Side-chain swaps in a nanobody against an LTXXQ motif family protein

The helical site on this LTXXQ motif family protein posed a problem of mixed chemistry. Charged side chains and flexible amides lay beside glycines and a few nonpolar residues, and a binder covering that surface had to match its shape while making up for the water stripped from its polar groups. All structures and binding effects here were predicted by computation, and none was measured in a laboratory.

Target sequence: MHLTPEQLEQVNSEVKRFATDLNLSSDQKEKLQTAFQDARGKLGDYMKDHPGITKADIVKEVSGQRDQIRKRVVNFLNPDQLKKWDSEIAKAKDFLGHHMA

Starting nanobody (VHH): QVQLQESGGGLVQAGGSLRLSCTTSGRTYRLYTVSWFRQAPGEEREFVGAIGNILEETDYADSVKGRFTISRDNAKNTFYLQMNSLKTEDTAVYYCAANLNGGSRRPEDIDYWGQGTQVTVSS

A model of the two together, with the target as the first chain:
């Protein structure tokens, strides 16, 4: 199993949505892109290096990478932006829970 | 590991247009920035422009702004340099370049290089 072009575009779209919705500065956009790129790289390596992984293994890895991203964004988002971030993440989890169960 | 392969170079008359392609392969999900550089004979490699692989924000050298455009085709793992209103001063070997972390206008900071493709603009 490996990252498809469609999956990569979904990640890109999510990052673009956050950059717009949180009204990020240029510096904040760069830091956010770096955090997502690092997570995407690690997830991609994990999937490529483990071709027999299950959907459950992927969900666990995605959840872990999302937690690491949050640890990074708390260092550069202001309190209002972080509140919006957590709200958007909660909505995304609810959507995926309905469609990936 | 990531591999880069340029194509589309050639001879074109001044005022003309040419599109270069950079096909990427390997662990392409690792790409942070893809950029184009060029090198004229006897000169150092010069930054032309760059595009971020996630937000797709672009950055261009002043000498090419308004004439050159970098774009991406996600489905084909391919990046393009569209060159319009070409001048004889644009004659160079053009290189596709990539970084896995950050980006830079400096050649010494580039992680991966293509082999280069020749563009010759005649008057």
């Amino acid at each position: 199993m490996h990252l498809t072009p469609e999956q990569l575009e979904q990640v890109n779209s999510e990052v673009k949505r956050f950059a717009t919705d949180l009204n990020l500065s240029s510096d904040q956009k760069e830091k956010l892109q770096t955090a997502f790129q690092d997570a995407r790289g690690k997830l991609g390596d994990y999937m490529k290096d483990h071709p027999g992984i299950t959907k459950a293994d992927i969900v666990k890895e995605v959840s872990g990478q999302r937690d690491q991203i949050r640890k990074r964004v708390v260092n550069f988002l202001n309190p209002d932006q972080l509140k919006k971030w957590d709200s958007e993440i909660a909505k995304a989890k609810d959507f995926l829970g309905h469609h990936m169960a | 590991q990531v591999q880069l392969q340029e194509s589309g170079g050639g001879l074109v008359q001044a005022g003309g247009s040419l599109r270069l392609s950079c096909t990427t392969s390997g662990r392409t999900y690792r790409l942070y920035t893809v950029s184009w550089f060029r090198q004229a004979p006897g000169e150092e490699r010069e930054f032309v422009g760059a595009i971020g692989n996630i937000l797709e924000e672009t950055d261009y050298a002043d000498s090419v702004k308004g004439r050159f455009t970098i774009s991406r085709d996600n489905a084909k793992n391919t990046f393009y340099l569209q060159m319009n209103s070409l001048k004889t001063e644009d004659t160079a070997v053009y290189y596709c370049a990539a970084n896995l972390n950050g980006g830079s206008r400096r050649p010494e900071d580039i992680d991966y290089w293509g082999q280069g493709t020749q563009v010759t603009v005649s008057s």

Numbering ran sequentially along each chain, not by an antibody scheme. At the start, the binder's CDR1 lay along the target from Q33 to D49, while CDR2 reached between two target stretches, N12 to K16 and K29 to R40. A script made each trial's swaps on the incumbent, the best binder so far, and they were carried forward only when the variant replaced it.

Trial 1 swapped E to Q at position 56 in CDR2, and predicted binding was about unchanged. The glutamate's salt bridge with target K16 gave way to a hydrogen bond with target E9. One polar contact may have made up for the other, and the incumbent stayed.

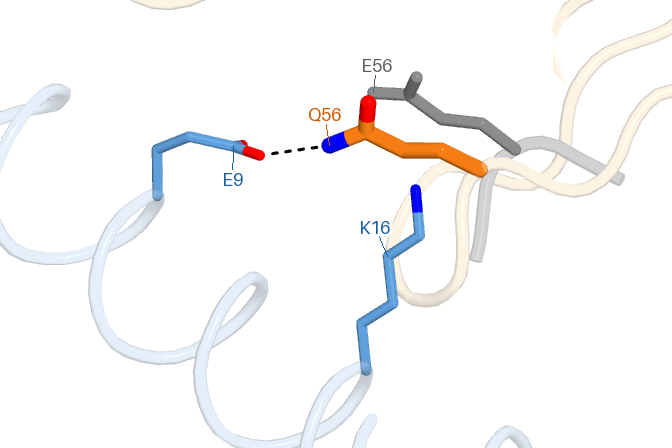
E to Q at position 56 with target E9 and K16, showing the old side chain in gray, the new in orange and target residues in blue. In every panel, a dashed line is a polar contact in that particular model; some don't hold up in repeat predictions, and the text doesn't count them.

Trial 2 paired N to Q at position 53 with L to T at position 55, and the predicted effect was strongly negative. Binder N53 had made a backbone hydrogen bond with target N12, and L55 had rested against target V15, K16, K29 and Q33. The variant could not be placed reliably. Lost nonpolar contact was a plausible cause, but neither swap was isolated.

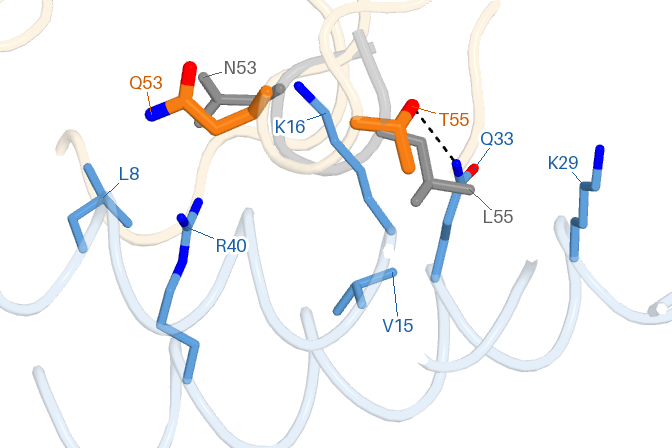
N to Q at position 53 and L to T at position 55, with target V15, K16, Q33 and R40.

Trial 3 made N to V at position 53 and N to G at position 101, which together were predicted to be harmless but no improvement. Valine only grazed target N12 and R40, without the earlier hydrogen bond, which therefore seemed dispensable. Position 101, in CDR3, had no lasting target contact in either form.

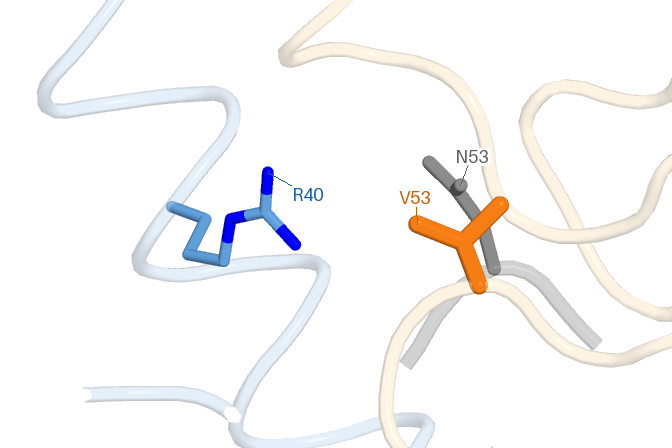
N to V at position 53, with target R40.

Trial 4 swapped Y to N at position 32 and T to S at position 33 in CDR1. The pair was computed to be favorable and entered the incumbent. Tyrosine had touched target Q33, T34 and Q37, whereas asparagine left T34, kept the other two and added a backbone hydrogen bond with Q33. The compact amide may have suited these glutamines, though position 33, which made no steady contact, could have acted through loop shape.

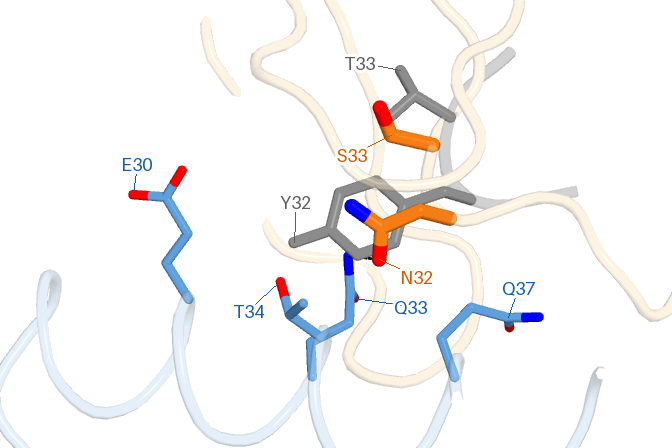
Y to N at position 32 and T to S at position 33, with target Q33, T34 and Q37.

Trial 5 combined L to I at position 31 with N to T at position 53. The variant was predicted to bind more tightly and became the incumbent. Threonine hydrogen-bonded to target R40, which asparagine had only brushed, and the backbone hydrogen bond of position 31 moved from target Q37 to R40. Better engagement of that arginine may explain the gain, which belonged to the pair.

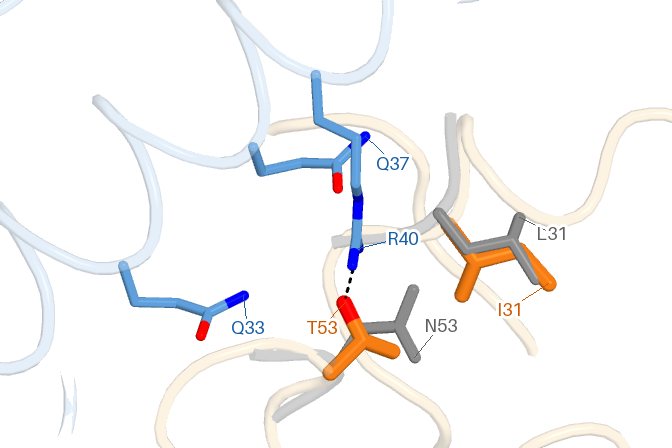
L to I at position 31 and N to T at position 53, with target Q33, Q37 and R40.

Trial 6 swapped R to L at position 27, with a neutral predicted effect. Leucine kept the contact with target K48 but gave up salt bridges with target D45 and D49. Removing a positive charge beside K48 may have offset that loss. The incumbent kept its arginine.

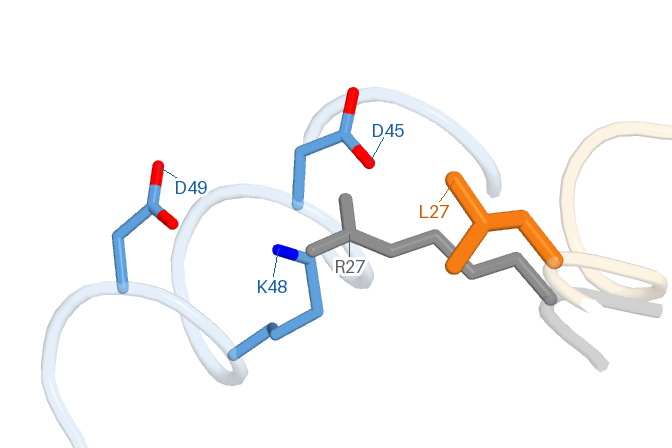
R to L at position 27, with target D45, K48 and D49.

Trial 7 introduced I to R at position 31 and T to Y at position 53, a pair computed to be highly unfavorable. Both old residues had hydrogen-bonded with target R40, and no dependable binding arrangement emerged for the variant. A new positive charge near R40, a ring too bulky for the space, or both could have been responsible.

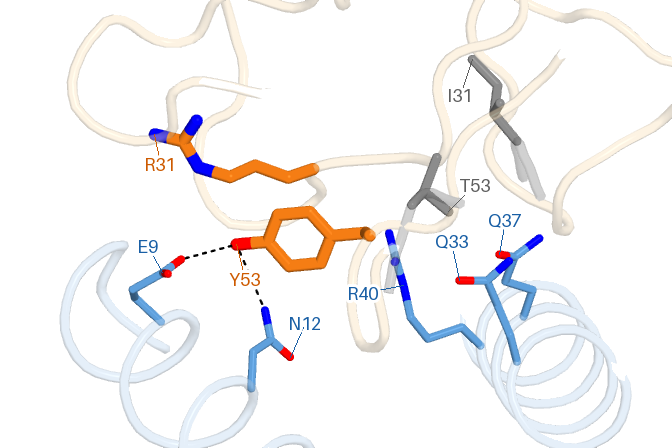
I to R at position 31 and T to Y at position 53, with target N12, Q33, Q37 and R40.

Trial 8 made I to Q at position 54 and L to Q at position 55, and the variant was predicted to bind far more weakly. Isoleucine had lain against target V15, Q33, F36, Q37 and R40, with leucine covering the adjoining surface. The variant's placement was uncertain, but two polar amides were probably a poor match for the nonpolar patch around V15 and F36.

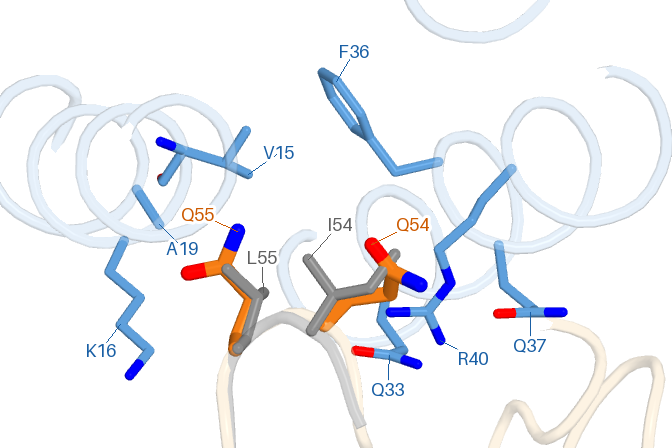
I to Q at position 54 and L to Q at position 55, laid onto the incumbent's pose, with target V15, K16, Q33 and F36.

Trial 9 swapped I to Q at position 54 alone, and this was predicted to be very harmful. Of the isoleucine's partners, glutamine kept only target Q33. Binder N32 also lost its hydrogen bonds with Q33, and binder L55 came away from target K29. The spread of these losses suggested that isoleucine anchored its neighbors as well as covering nonpolar surface.

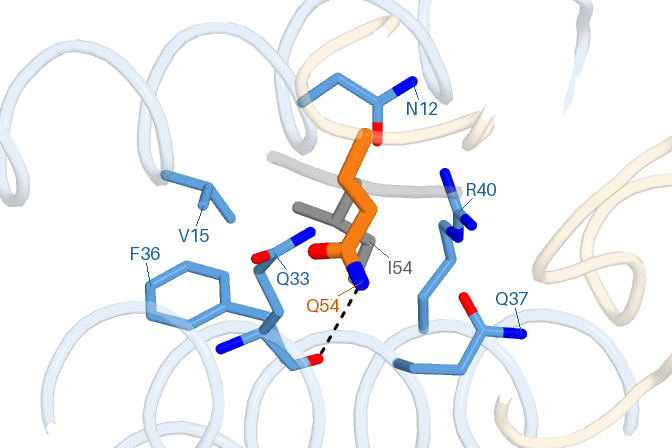
I to Q at position 54, with target V15, Q33, F36, Q37 and R40.

Trial 10 swapped L to V at position 55, and the predicted effect was negative. Valine held on to target K29 and Q33 but no longer reached target V15 and K16. Nonpolar character alone was apparently insufficient without the length to span both stretches of the target.

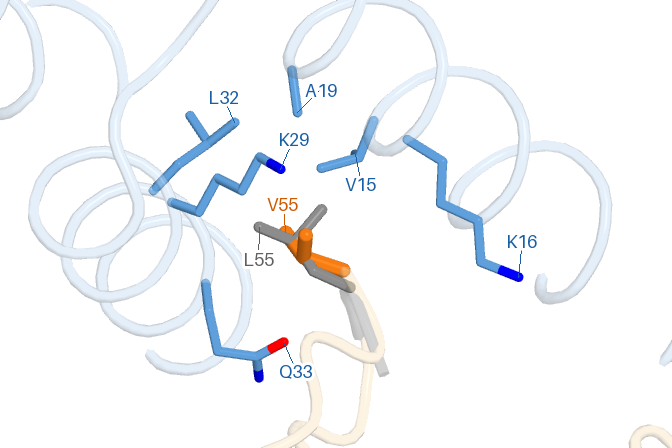
L to V at position 55, with target V15, K16, K29 and Q33.

Trial 11 combined N to Y at position 32 with E to G at position 56, leaving predicted binding about the same and the incumbent in place. Tyrosine lay against target Q33 and Q37 without the asparagine's hydrogen bonds, and glycine lost the salt bridge with target K16. The contacts did not explain why this cost so little, and the result cautioned against crediting asparagine alone for trial 4.

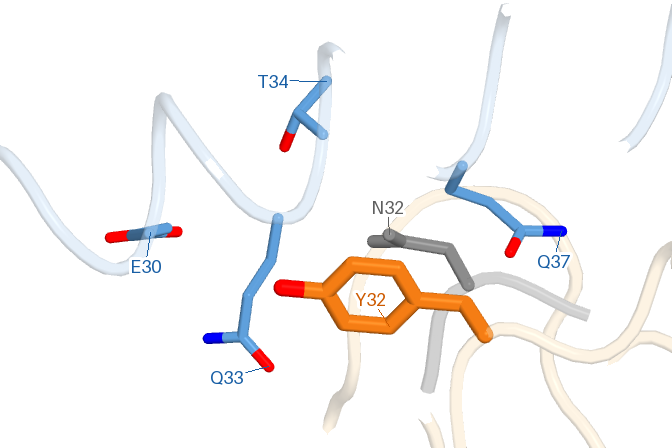
N to Y at position 32, with target Q33, T34 and Q37.

Trial 12 made Y to D at position 29 and N to D at position 32, and much weaker binding was predicted. Tyrosine had covered target G41 and G44, where the lack of side chains leaves room for a ring, and had hydrogen-bonded to target D45. Asparagine had bonded with target Q33. No reliable pose was found, so the causes could only be inferred: loss of the ring, or negative charges brought near target D38 and D45.

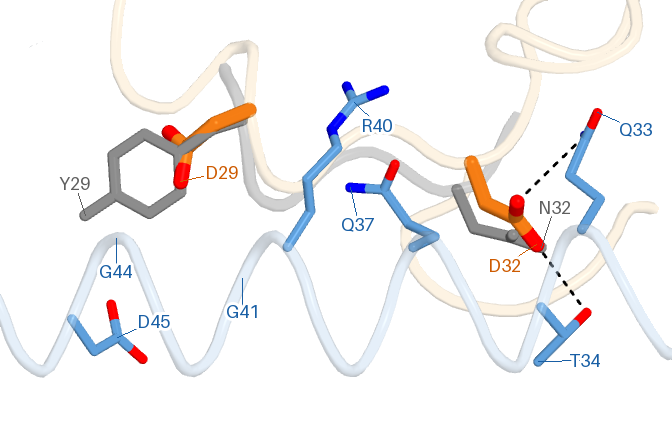
Y to D at position 29 and N to D at position 32, with target Q33, G41, G44 and D45.

Trial 13 swapped L to F at position 55. The predicted effect was positive, and the variant became the incumbent. Phenylalanine kept the leucine's contacts with target V15, K16, K29 and Q33, including the backbone hydrogen bond with Q33, and also reached target A19. The larger nonpolar side chain probably filled the space between the two stretches more completely.

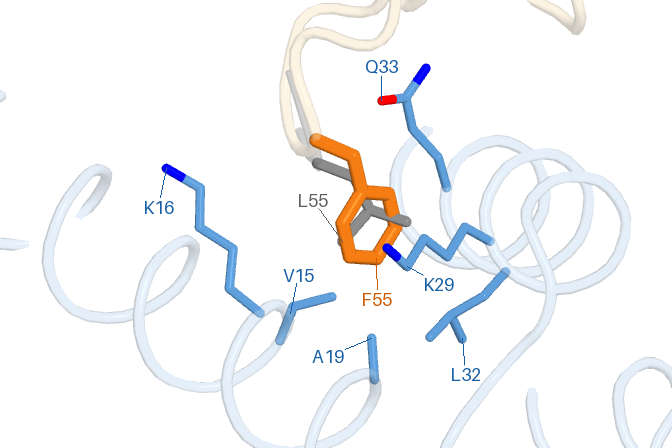
L to F at position 55, with target V15, K16, A19, K29 and Q33.

Trial 14 swapped F to Y at position 55, which was computed to be strongly unfavorable. The ring touched the same target residues, but binder positions 32, 54 and 55 all lost backbone hydrogen bonds with target Q33, and I54 lost contact with target F36. A hydroxyl is costly to bury without a partner, and accommodating this one may have displaced the loops.

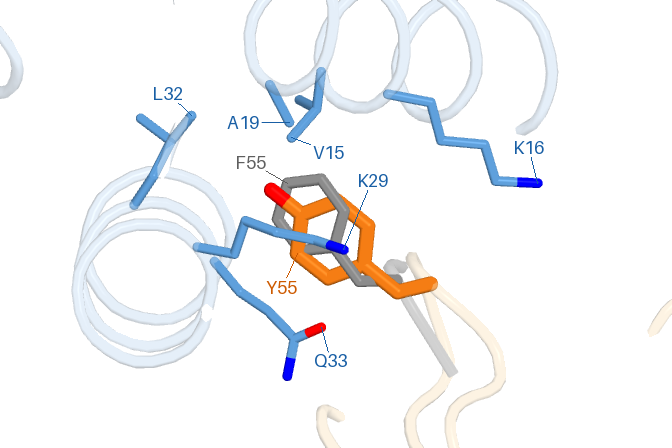
F to Y at position 55, with target V15, A19, K29, L32 and Q33.

Trial 15 paired G to T at position 52 with T to N at position 53, and the variant was predicted to bind more weakly. The new threonine pressed on target Q33, which glycine had hardly touched, while position 53 lost the backbone hydrogen bond it made with Q33 in the incumbent. Either crowding or the lost bond could have accounted for the decline.

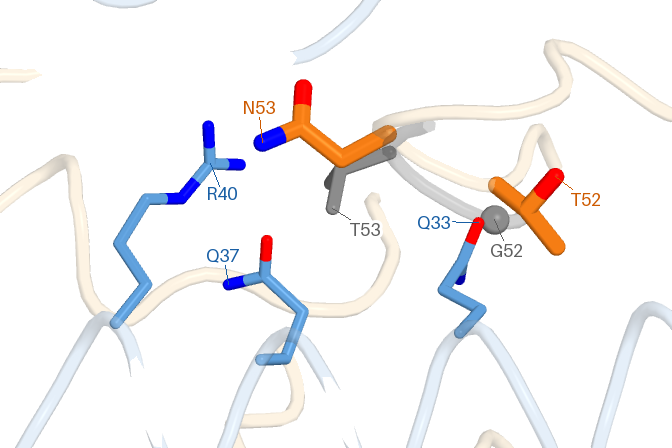
G to T at position 52 and T to N at position 53, with target Q33, Q37 and R40.

Trial 16 swapped G to L at position 52, a change predicted to be harmful. Leucine added packing against target E30 and Q33, and binder T53 gained a hydrogen bond to Q33, so the contacts did not explain the outcome. Leucine may have shielded polar groups from water, or the loop may have needed glycine's backbone freedom, which would also fit trial 15.

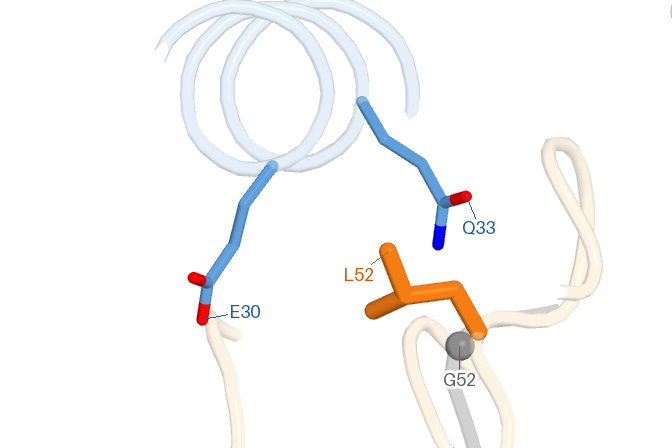
G to L at position 52, with target E30 and Q33.

The best design overall was the incumbent from trial 13, predicted to bind far more tightly than the start. It carried L to I at position 31, Y to N at position 32, T to S at position 33, N to T at position 53 and L to F at position 55.

Final sequence: QVQLQESGGGLVQAGGSLRLSCTTSGRTYRINSVSWFRQAPGEEREFVGAIGTIFEETDYADSVKGRFTISRDNAKNTFYLQMNSLKTEDTAVYYCAANLNGGSRRPEDIDYWGQGTQVTVSS

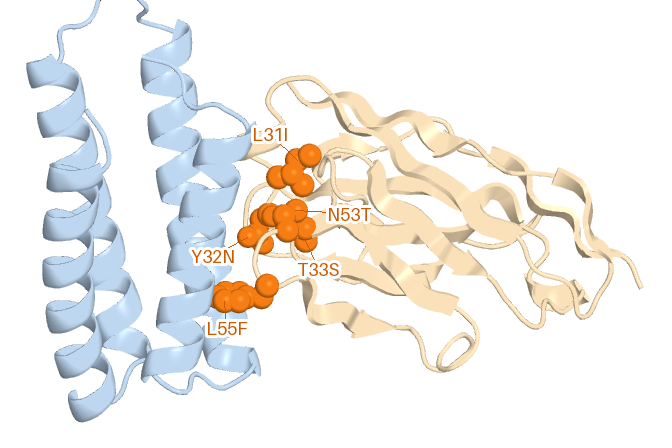
The whole final complex, with the target in pale blue, the binder in pale orange and side chains that differ from the start as orange spheres.

The predictions favored a binder built around a nonpolar pair in CDR2: isoleucine at position 54 against target V15 and F36, and phenylalanine at position 55 spanning target V15, A19 and K29. Beside these they favored glycine at position 52 and a cluster of hydrogen bonds with target Q33. The compact polar binder residues N32 and T53 joined that cluster, though each arrived with another swap. In CDR1, the favored design kept Y29 over target G41 and G44, while the salt bridges from binder positions 27 and 56 appeared replaceable.

The predictions disfavored glutamine at position 54, a shorter side chain or a ring hydroxyl at position 55, and added bulk at position 52. On the less direct evidence of paired swaps, they also argued against acids at positions 29 and 32, and against arginine at position 31 together with a large ring at position 53.